# Side-chain changes in a minibinder for an HK97 family prohead protease

The starting design is a helical minibinder of 87 residues, set against an HK97 family phage prohead protease from Bacillaceae.

Target sequence: MTKPLVISGYALCWNERAFIHDDQGKFYEQFLPGAFVDSIKKRNQTVRYSHFSSLDFASAETGQLTLFEDEKGLSFRIELENNHENRLLYNLVRDGQIRHVSVGFKNAEFKVTKRGRRSFRLIKRAELVEISIVENPAYKTSIVRVGCNNSRLELISKIDKALSR

Starting design: SKKEVRKNLKKKAKIFRKSLKQSHKQGKMSKKQLKEPLKLLKKIVKGGDRDETYEDLYLIANDIEEDQFEEFENFFEEVKKEFKKQQ

Predicted starting complex, target first:
Amino acid sequence: MTKPLVISGYALCWNERAFIHDDQGKFYEQFLPGAFVDSIKKRNQTVRYSHFSSLDFASAETGQLTLFEDEKGLSFRIELENNHENRLLYNLVRDGQIRHVSVGFKNAEFKVTKRGRRSFRLIKRAELVEISIVENPAYKTSIVRVGCNNSRLELISKIDKALSR
Amino acid sequence: SKKEVRKNLKKKAKIFRKSLKQSHKQGKMSKKQLKEPLKLLKKIVKGGDRDETYEDLYLIANDIEEDQFEEFENFFEEVKKEFKKQQ
Repeated sequence: MTKPLVISGYALCWNERAFIHDDQGKFYEQFLPGAFVDSIKKRNQTVRYSHFSSLDFASAETGQLTLFEDEKGLSFRIELENNHENRLLYNLVRDGQIRHVSVGFKNAEFKVTKRGRRSFRLIKRAELVEISIVENPAYKTSIVRVGCNNSRLELISKIDKALSR
Repeated sequence: SKKEVRKNLKKKAKIFRKSLKQSHKQGKMSKKQLKEPLKLLKKIVKGGDRDETYEDLYLIANDIEEDQFEEFENFFEEVKKEFKKQQ
């Protein structure tokens, strides 16, 4: 009898260059359109709260996570089970306390260039593993909001739910 | 009836196929973009396993443009009816 709890937005935008500091050093990173198109068709991505959480609370395989690349970036729709913890998360998103997500990926194919003492990594292709809800995203234009006004994501989510039974 | 569901499914498939070709004529979808959706549409109409059919629908939805969503969804609803009666 419950309305689904839906949050949606962009995990990253194609026109944004992120500053990365990891054990490889400091570099700038940017995704090209097309980077995830083959990966998202595998429907094997998961959703976590924070990169430090060991528990997945949504996935593409269950039909809860729907992904699509558009002209702006990597868009997503997450349908949350209507339970106490997820209602708390939903309210934090609704109230603007949680605004961003980040991607987890592997096996990136990229070109490296150097300008001064900084490296620039232009990612052509990668395997998307997860969407994480975070306070401090690498891609600051990432956004999550309650509801979904994306017609492709709504269409694909209907098929995802039918697949998941 | 099962016969009526198949008839309606084939009718909606024909409408969707025409809509896809019109999208190409209007320059909204390339011939390359049409190849896989048309192949998968033919496969779905032929019939088969439920999970395989929904995977093919998923692939079509990822490849088509927004001007095709209404006719695609009309077809998808008929496919759902076919499998609902098989349960």

The binder's third and fourth helices lie along the target's C-terminal helix. Binder Y54, E55, Y58, F69, F72 and F76 cover a strip that includes target L155, I156, I159, A162 and L163. Binder E73 forms a salt bridge with target K158, and the backbones of binder A61 and I64 hydrogen-bond to target R152. All structures are computed, and every effect on binding comes from a calculated interface score rather than a measurement. Each variant is made from, and compared with, the best design so far.

## E73S

E73S is inferior to the starting design by the score. Binder E73 rests against target L155 and pairs with K158, whereas the serine variant cannot be placed reliably. Serine is short and uncharged, so it probably gives up both interactions.

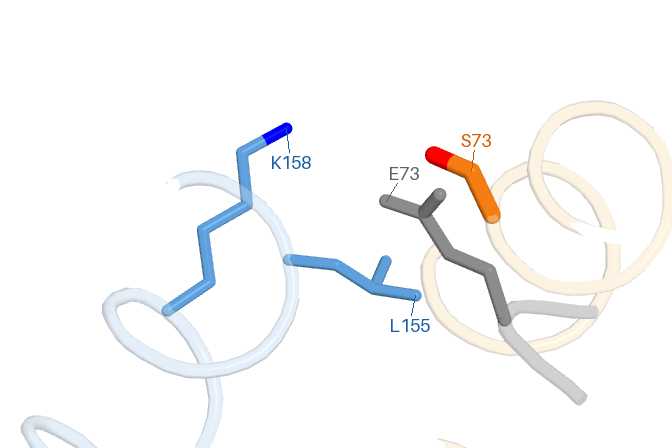
E73S beside target L155 and K158, with the old side chain gray, the new one orange and target residues blue. These views use one predicted model apiece and draw its polar contacts as dashes; the description keeps to bonds found in a majority of the models.

## Y54F+E55D+E66D+F76Q

This variant underperforms badly in silico, and its binding mode is uncertain. Originally, binder Y54 and E55 meet target L163, E66 hydrogen-bonds to target S151, and F76 covers target K158 and I159. Shorter acids and a polar replacement for the F76 ring could each weaken the fit, but their effects cannot be separated.

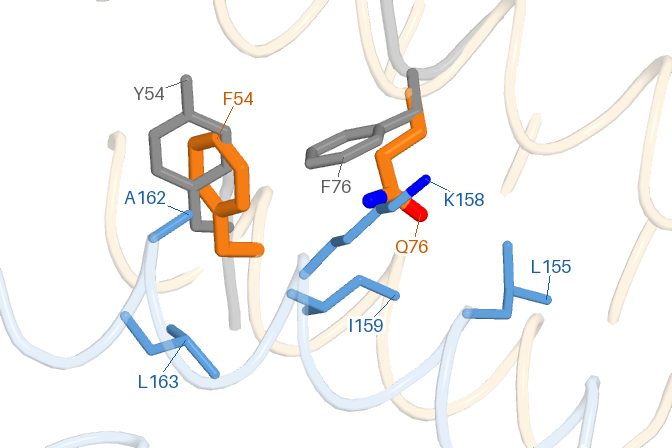
Y54F and F76Q with target L155, K158, I159, A162 and L163.

## E55I

By the score, E55I is far inferior. Binder E55 lies against target L163, and with isoleucine no dependable complex emerges. A nonpolar residue might seem a natural partner for leucine, so the contacts alone do not explain the loss; glutamate's reach or charge may matter.

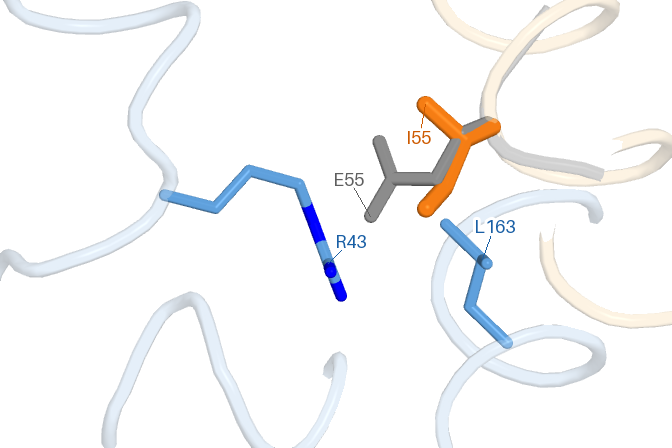
E55I, laid onto the earlier design's pose, with target R43 and L163.

## L57M+A61F+N62E+F69L

Together these changes underperform by a wide margin in silico. Binder L57 and N62 only graze the target, while A61 bonds through its backbone to target R152 and F69 meets target S151, R152 and L155. The variant has no settled placement. A ring in place of the small A61 may crowd the target helix, though this is not tested alone.

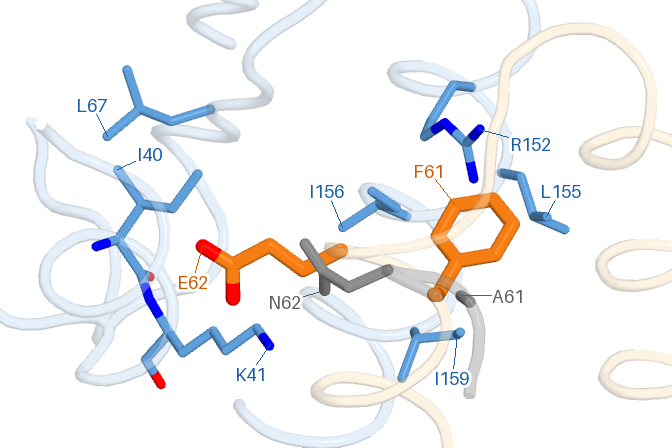
N62E and A61F, laid onto the earlier design's pose, with target I40, K41, L67, R152, L155, I156 and I159.

## E4K+Y58F

E4K+Y58F scores as far inferior, with an unresolved binding mode. Binder E4 has no persistent target contact, whereas Y58 hydrogen-bonds to the backbone of target I40 and lies against K41, R43 and I156. Phenylalanine lacks the hydroxyl for that bond, but the distant charge reversal could also contribute.

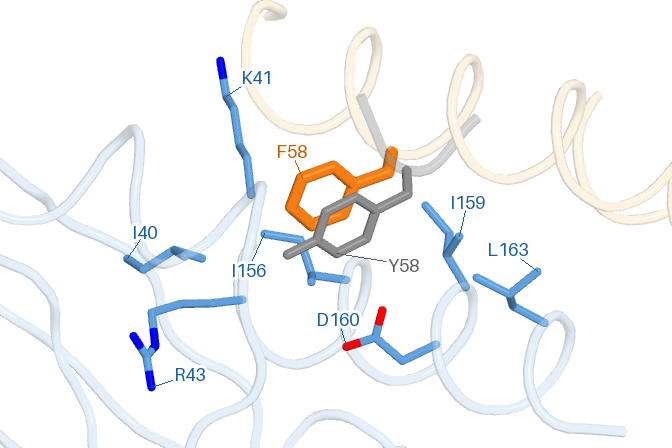
Y58F among target I40, K41, R43, I156, I159, D160 and L163.

## N62M+F69Q

In silico, this pair underperforms severely and cannot be positioned with confidence. Methionine replaces a binder asparagine that only brushes target F68, R152 and I156. Glutamine puts a polar amide where binder F69 covers target L155, a plausible but unisolated cost.

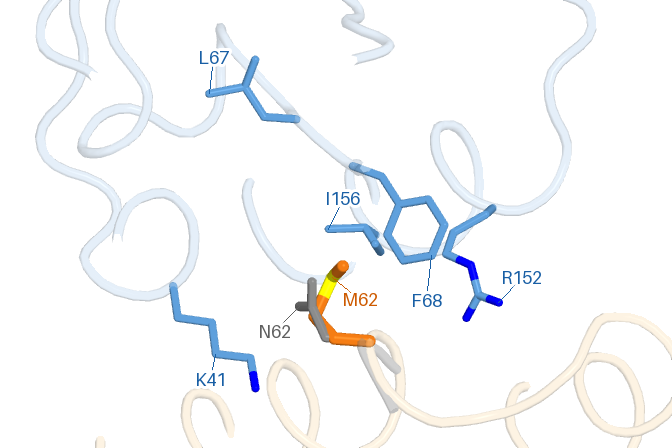
N62M, laid onto the earlier design's pose, with target K41, L67, F68, R152 and I156.

## D51E+I64Y+E66Q+E73K

The score marks this variant as much inferior, and no reliable complex is predicted. Binder D51 is peripheral, but I64, E66 and E73 bond to target R152, S151 and K158, respectively. E73K turns a salt bridge into a likely repulsion, consistent with E73S, although the other changes may share the blame.

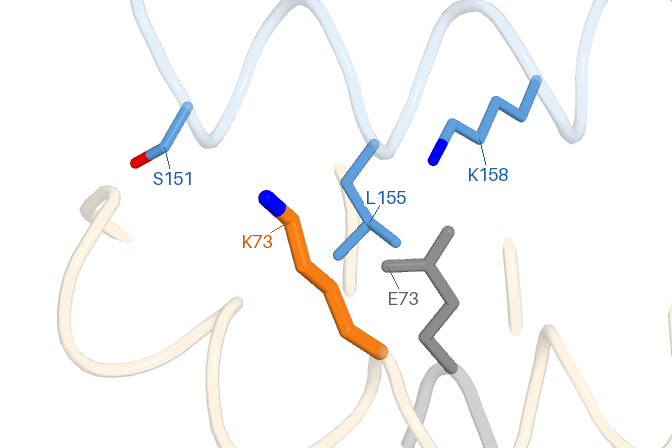
E73K, laid onto the earlier design's pose, with target S151, L155 and K158.

## F69Y+F72Y

F69Y+F72Y is about level with the starting design by the score and is not kept. Both rings retain their partners: target S151, R152 and L155 for binder Y69, and target L155 and I159 for Y72. Y69 and the binder N62 backbone gain hydrogen bonds to target R152, and binder F76 reaches target A162. The cost of partly burying hydroxyls may offset these gains.

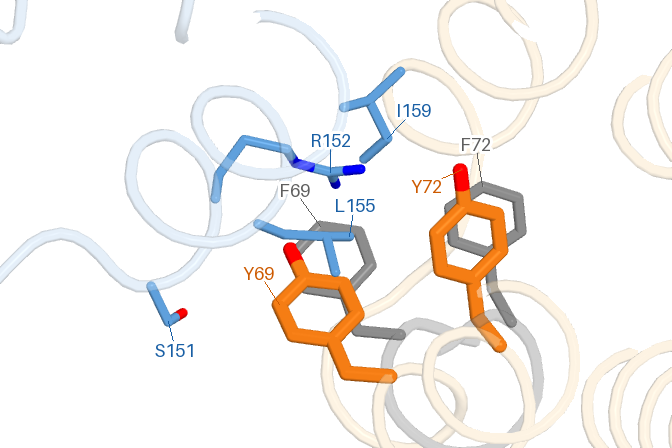
F69Y and F72Y with target S151, R152, L155 and I159.

## N62R

N62R outperforms the starting design in silico and becomes the best design so far. Where asparagine only skims the surface, binder R62 lies against target I40, F68 and I156 and hydrogen-bonds to the backbone of target L67. Binder A61 also settles against target L155. Arginine probably suits this site because its long stem covers nonpolar side chains while its tip reaches a strand's backbone.

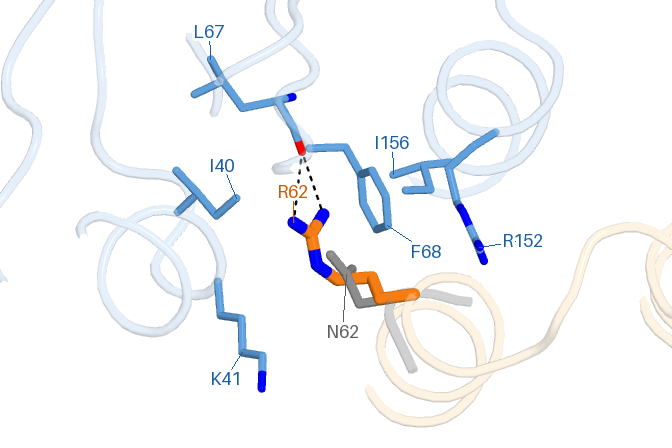
N62R among target I40, K41, L67, F68, R152 and I156.

## D51I+A61W+R62F+F76N

This combination is far inferior to the N62R design by the score, and its placement is unreliable. D51I alters a marginal contact. R62F removes the group that bonds to target L67, A61W adds bulk beside target L155, and F76N withdraws a ring from target K158, I159 and A162. Any of these could contribute.

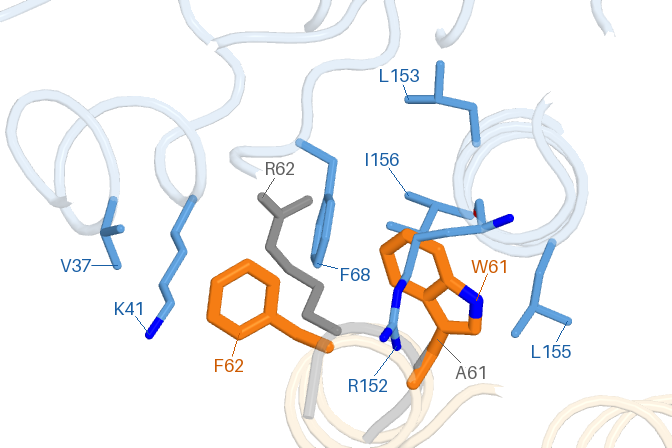
R62F and A61W, laid onto the earlier design's pose, with target V37, K41, F68, R152, L153, L155 and I156.

## R50K+F76K

R50K+F76K underperforms heavily in silico, leaving the complex ill defined. Binder R50 hydrogen-bonds to the backbones of target A162 and R165, an arrangement lysine may not reproduce. At binder position 76, lysine replaces a nonpolar ring with a positive charge near target K158, which is probably unfavorable.

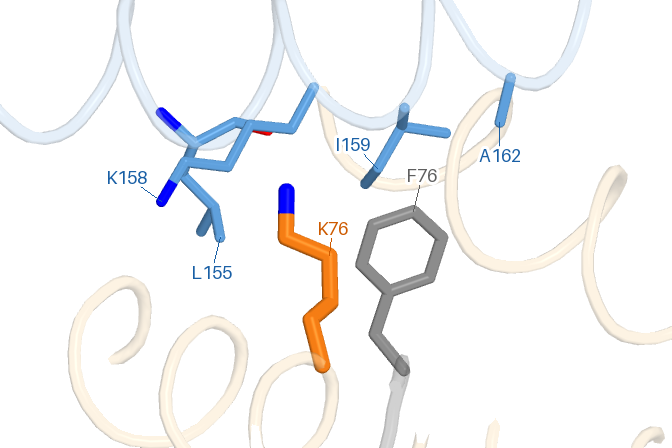
F76K, laid onto the earlier design's pose, with target L155, K158, I159 and A162.

## Y58F+E65Q

The score barely distinguishes Y58F+E65Q from the N62R design, which is retained. Binder F58 loses the bond to target I40 and the contact with R43, and instead lies against I156, I159 and D160. Binder Q65 gives up a faint contact with target R152. The tyrosine hydroxyl is therefore dispensable here; the earlier loss with Y58F may reflect E4K or the absence of R62.

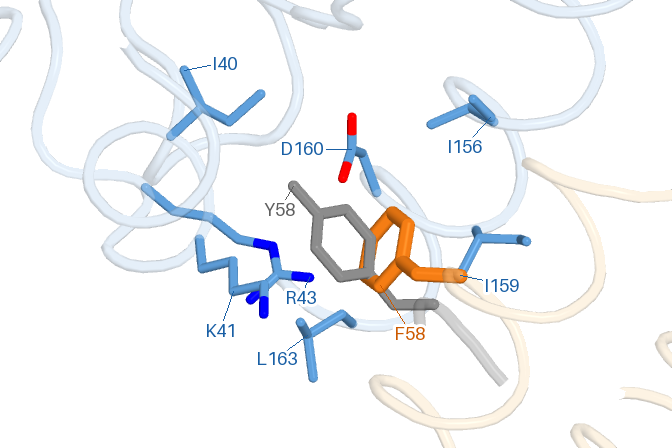
Y58F with target I40, K41, R43, I156, I159, D160 and L163.

## Y58M+F69L

Y58M+F69L is superior by the score, and both changes are carried forward. Binder M58 trades target I40 and R43 for I159 and D160 while keeping I156. Binder L69 stays against target S151 and R152 but, like A61, loses L155. Binder E66 exchanges its hydrogen bond to target S151 for a salt bridge with R152, and binder R50 loses its bond to target R165 while sitting near that like charge.

Flexible methionine may fit the nonpolar strip better than a ring, or the new salt bridge may help. Neither change is isolated, and F69L also appeared in an earlier losing combination.

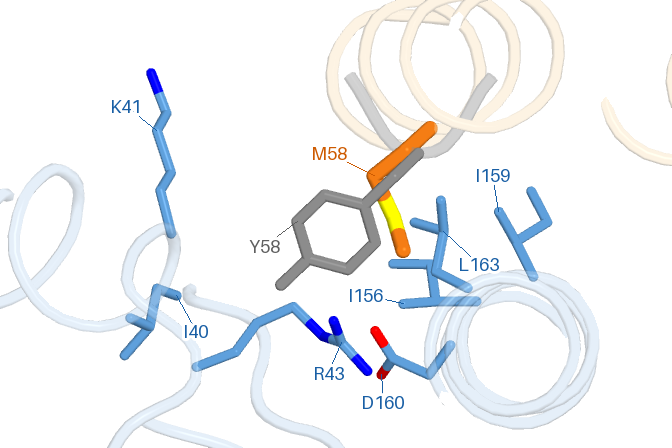
Y58M with target I40, K41, R43, I156, I159, D160 and L163.

## D51E+Y54H+R62S+L69F

In silico, this variant underperforms the best design so far. Binder H54 leaves target A162, hydrogen-bonds to D160 and touches L163 and S164, while binder F69 regains target L155. However, binder S62 cannot reach the target L67 backbone, E51 and E55 lose target L163, and the E66 salt bridge disappears. Given the benefit of N62R alone, removing that arginine is a likely contributor.

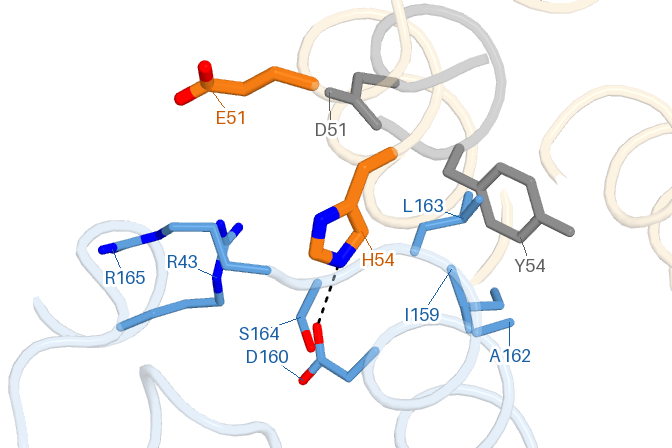
Y54H and D51E with target R43, I159, D160, A162, L163, S164 and R165.

## R50N+E65R+E66K+L69Y

A far inferior score accompanies these changes, and the binding mode is uncertain. E65R and E66K put positive charges near target R152, removing the acid that pairs with it, and R50N shortens the side chain that bonds to target A162. L69Y restores a ring tolerated earlier, so repulsion seems a likelier cause, though unproven.

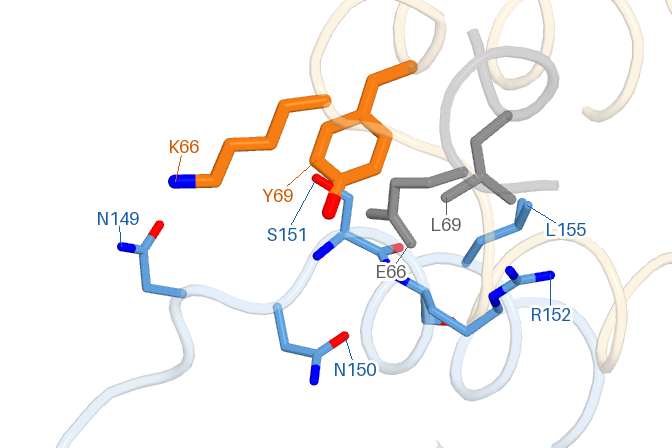
L69Y and E66K, laid onto the earlier design's pose, with target N149, N150, S151, R152 and L155.

## Q33E+L59S+A61S+E65P

This variant outperforms the best design so far in silico, and all its changes are kept. Binder positions 33 and 59 have no lasting target contact before or after. Binder S61 preserves the backbone bond to target R152, and P65, like the glutamate, only grazes that residue. The contacts do not explain the gain, although proline may stiffen the loop between the binding helices.

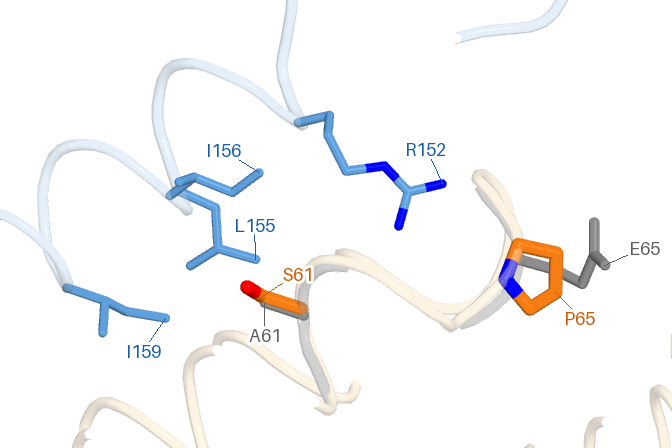
A61S and E65P with target R152, L155, I156 and I159.

## E55R+I64M+L69V+F72Y

By the score, this set is far inferior despite keeping the same partners. Binder R55 still meets target L163, M64 bonds to target R152, V69 touches target S151 and R152, and Y72 covers target L155 and I159. The contacts offer no explanation, though the loss of E55 recalls the result for E55I.

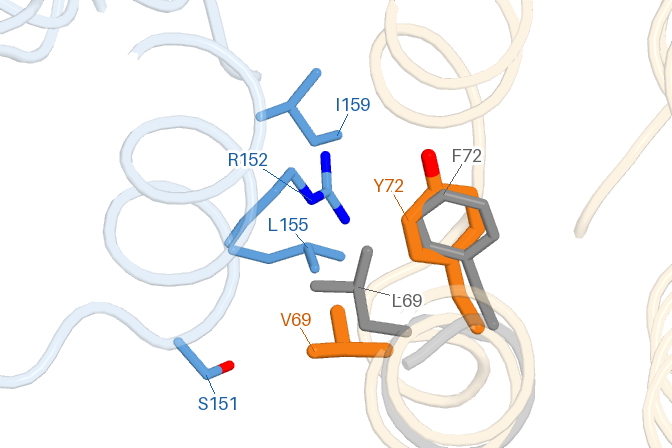
L69V and F72Y with target S151, R152, L155 and I159.

## Y54F+E55D+R62S+L69I

These changes underperform sharply in silico. Binder F54 keeps target A162 and L163, I69 and S61 gain target L155, and E66 regains its bond to target S151. Against that, binder D55 scarcely reaches target L163, S62 loses the bond to target L67, and F72 leaves target I159. Shortening positions 55 and 62 plausibly outweighs the gains.

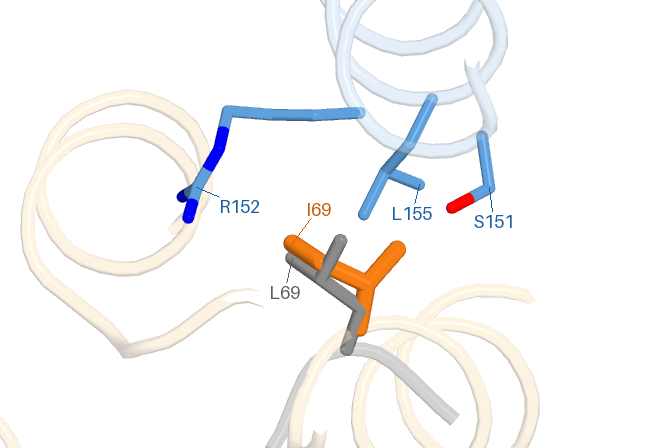
L69I with target S151, R152 and L155.

## The final design

The best design overall carries Q33E+Y58M+L59S+A61S+N62R+E65P+F69L. It is far superior to the starting design by the score, and its interface is predicted with confidence.

Final design: SKKEVRKNLKKKAKIFRKSLKQSHKQGKMSKKELKEPLKLLKKIVKGGDRDETYEDLMSISRDIPEDQLEEFENFFEEVKKEFKKQQ

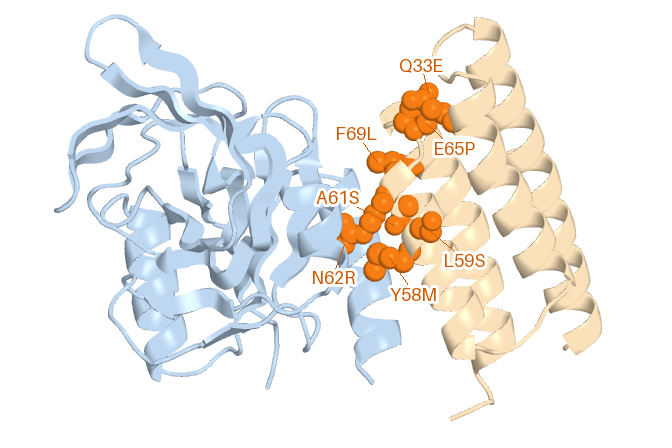
The final complex, with the target pale blue, the binder pale orange and side chains that differ from the start as orange spheres.

## What the predictions favor at this target

The predictions favor largely nonpolar cover along the target's C-terminal helix. Binder Y54 meets target A162 and L163, M58 lies on I156 and I159, and F72 and F76 share L155 and I159. Leucine at binder position 69, paired with M58, is favored beside target S151 and R152.

Long, charged side chains hold the edges. Single changes support binder R62, which reaches the target L67 backbone, E73, which pairs with target K158, and E55, which rests on target L163. Binder R50 bonds to the target A162 backbone, and the backbone at binder positions 61 and 64 holds target R152.

The predictions argue against replacing E55 or E73. With less certainty, because the changes came in groups, they also disfavor shortening R62, large rings at binder position 61, polar residues at 76, and positive charges at 65, 66 or 73, facing target R152 and K158. Extra contacts alone do not ensure stronger predicted binding.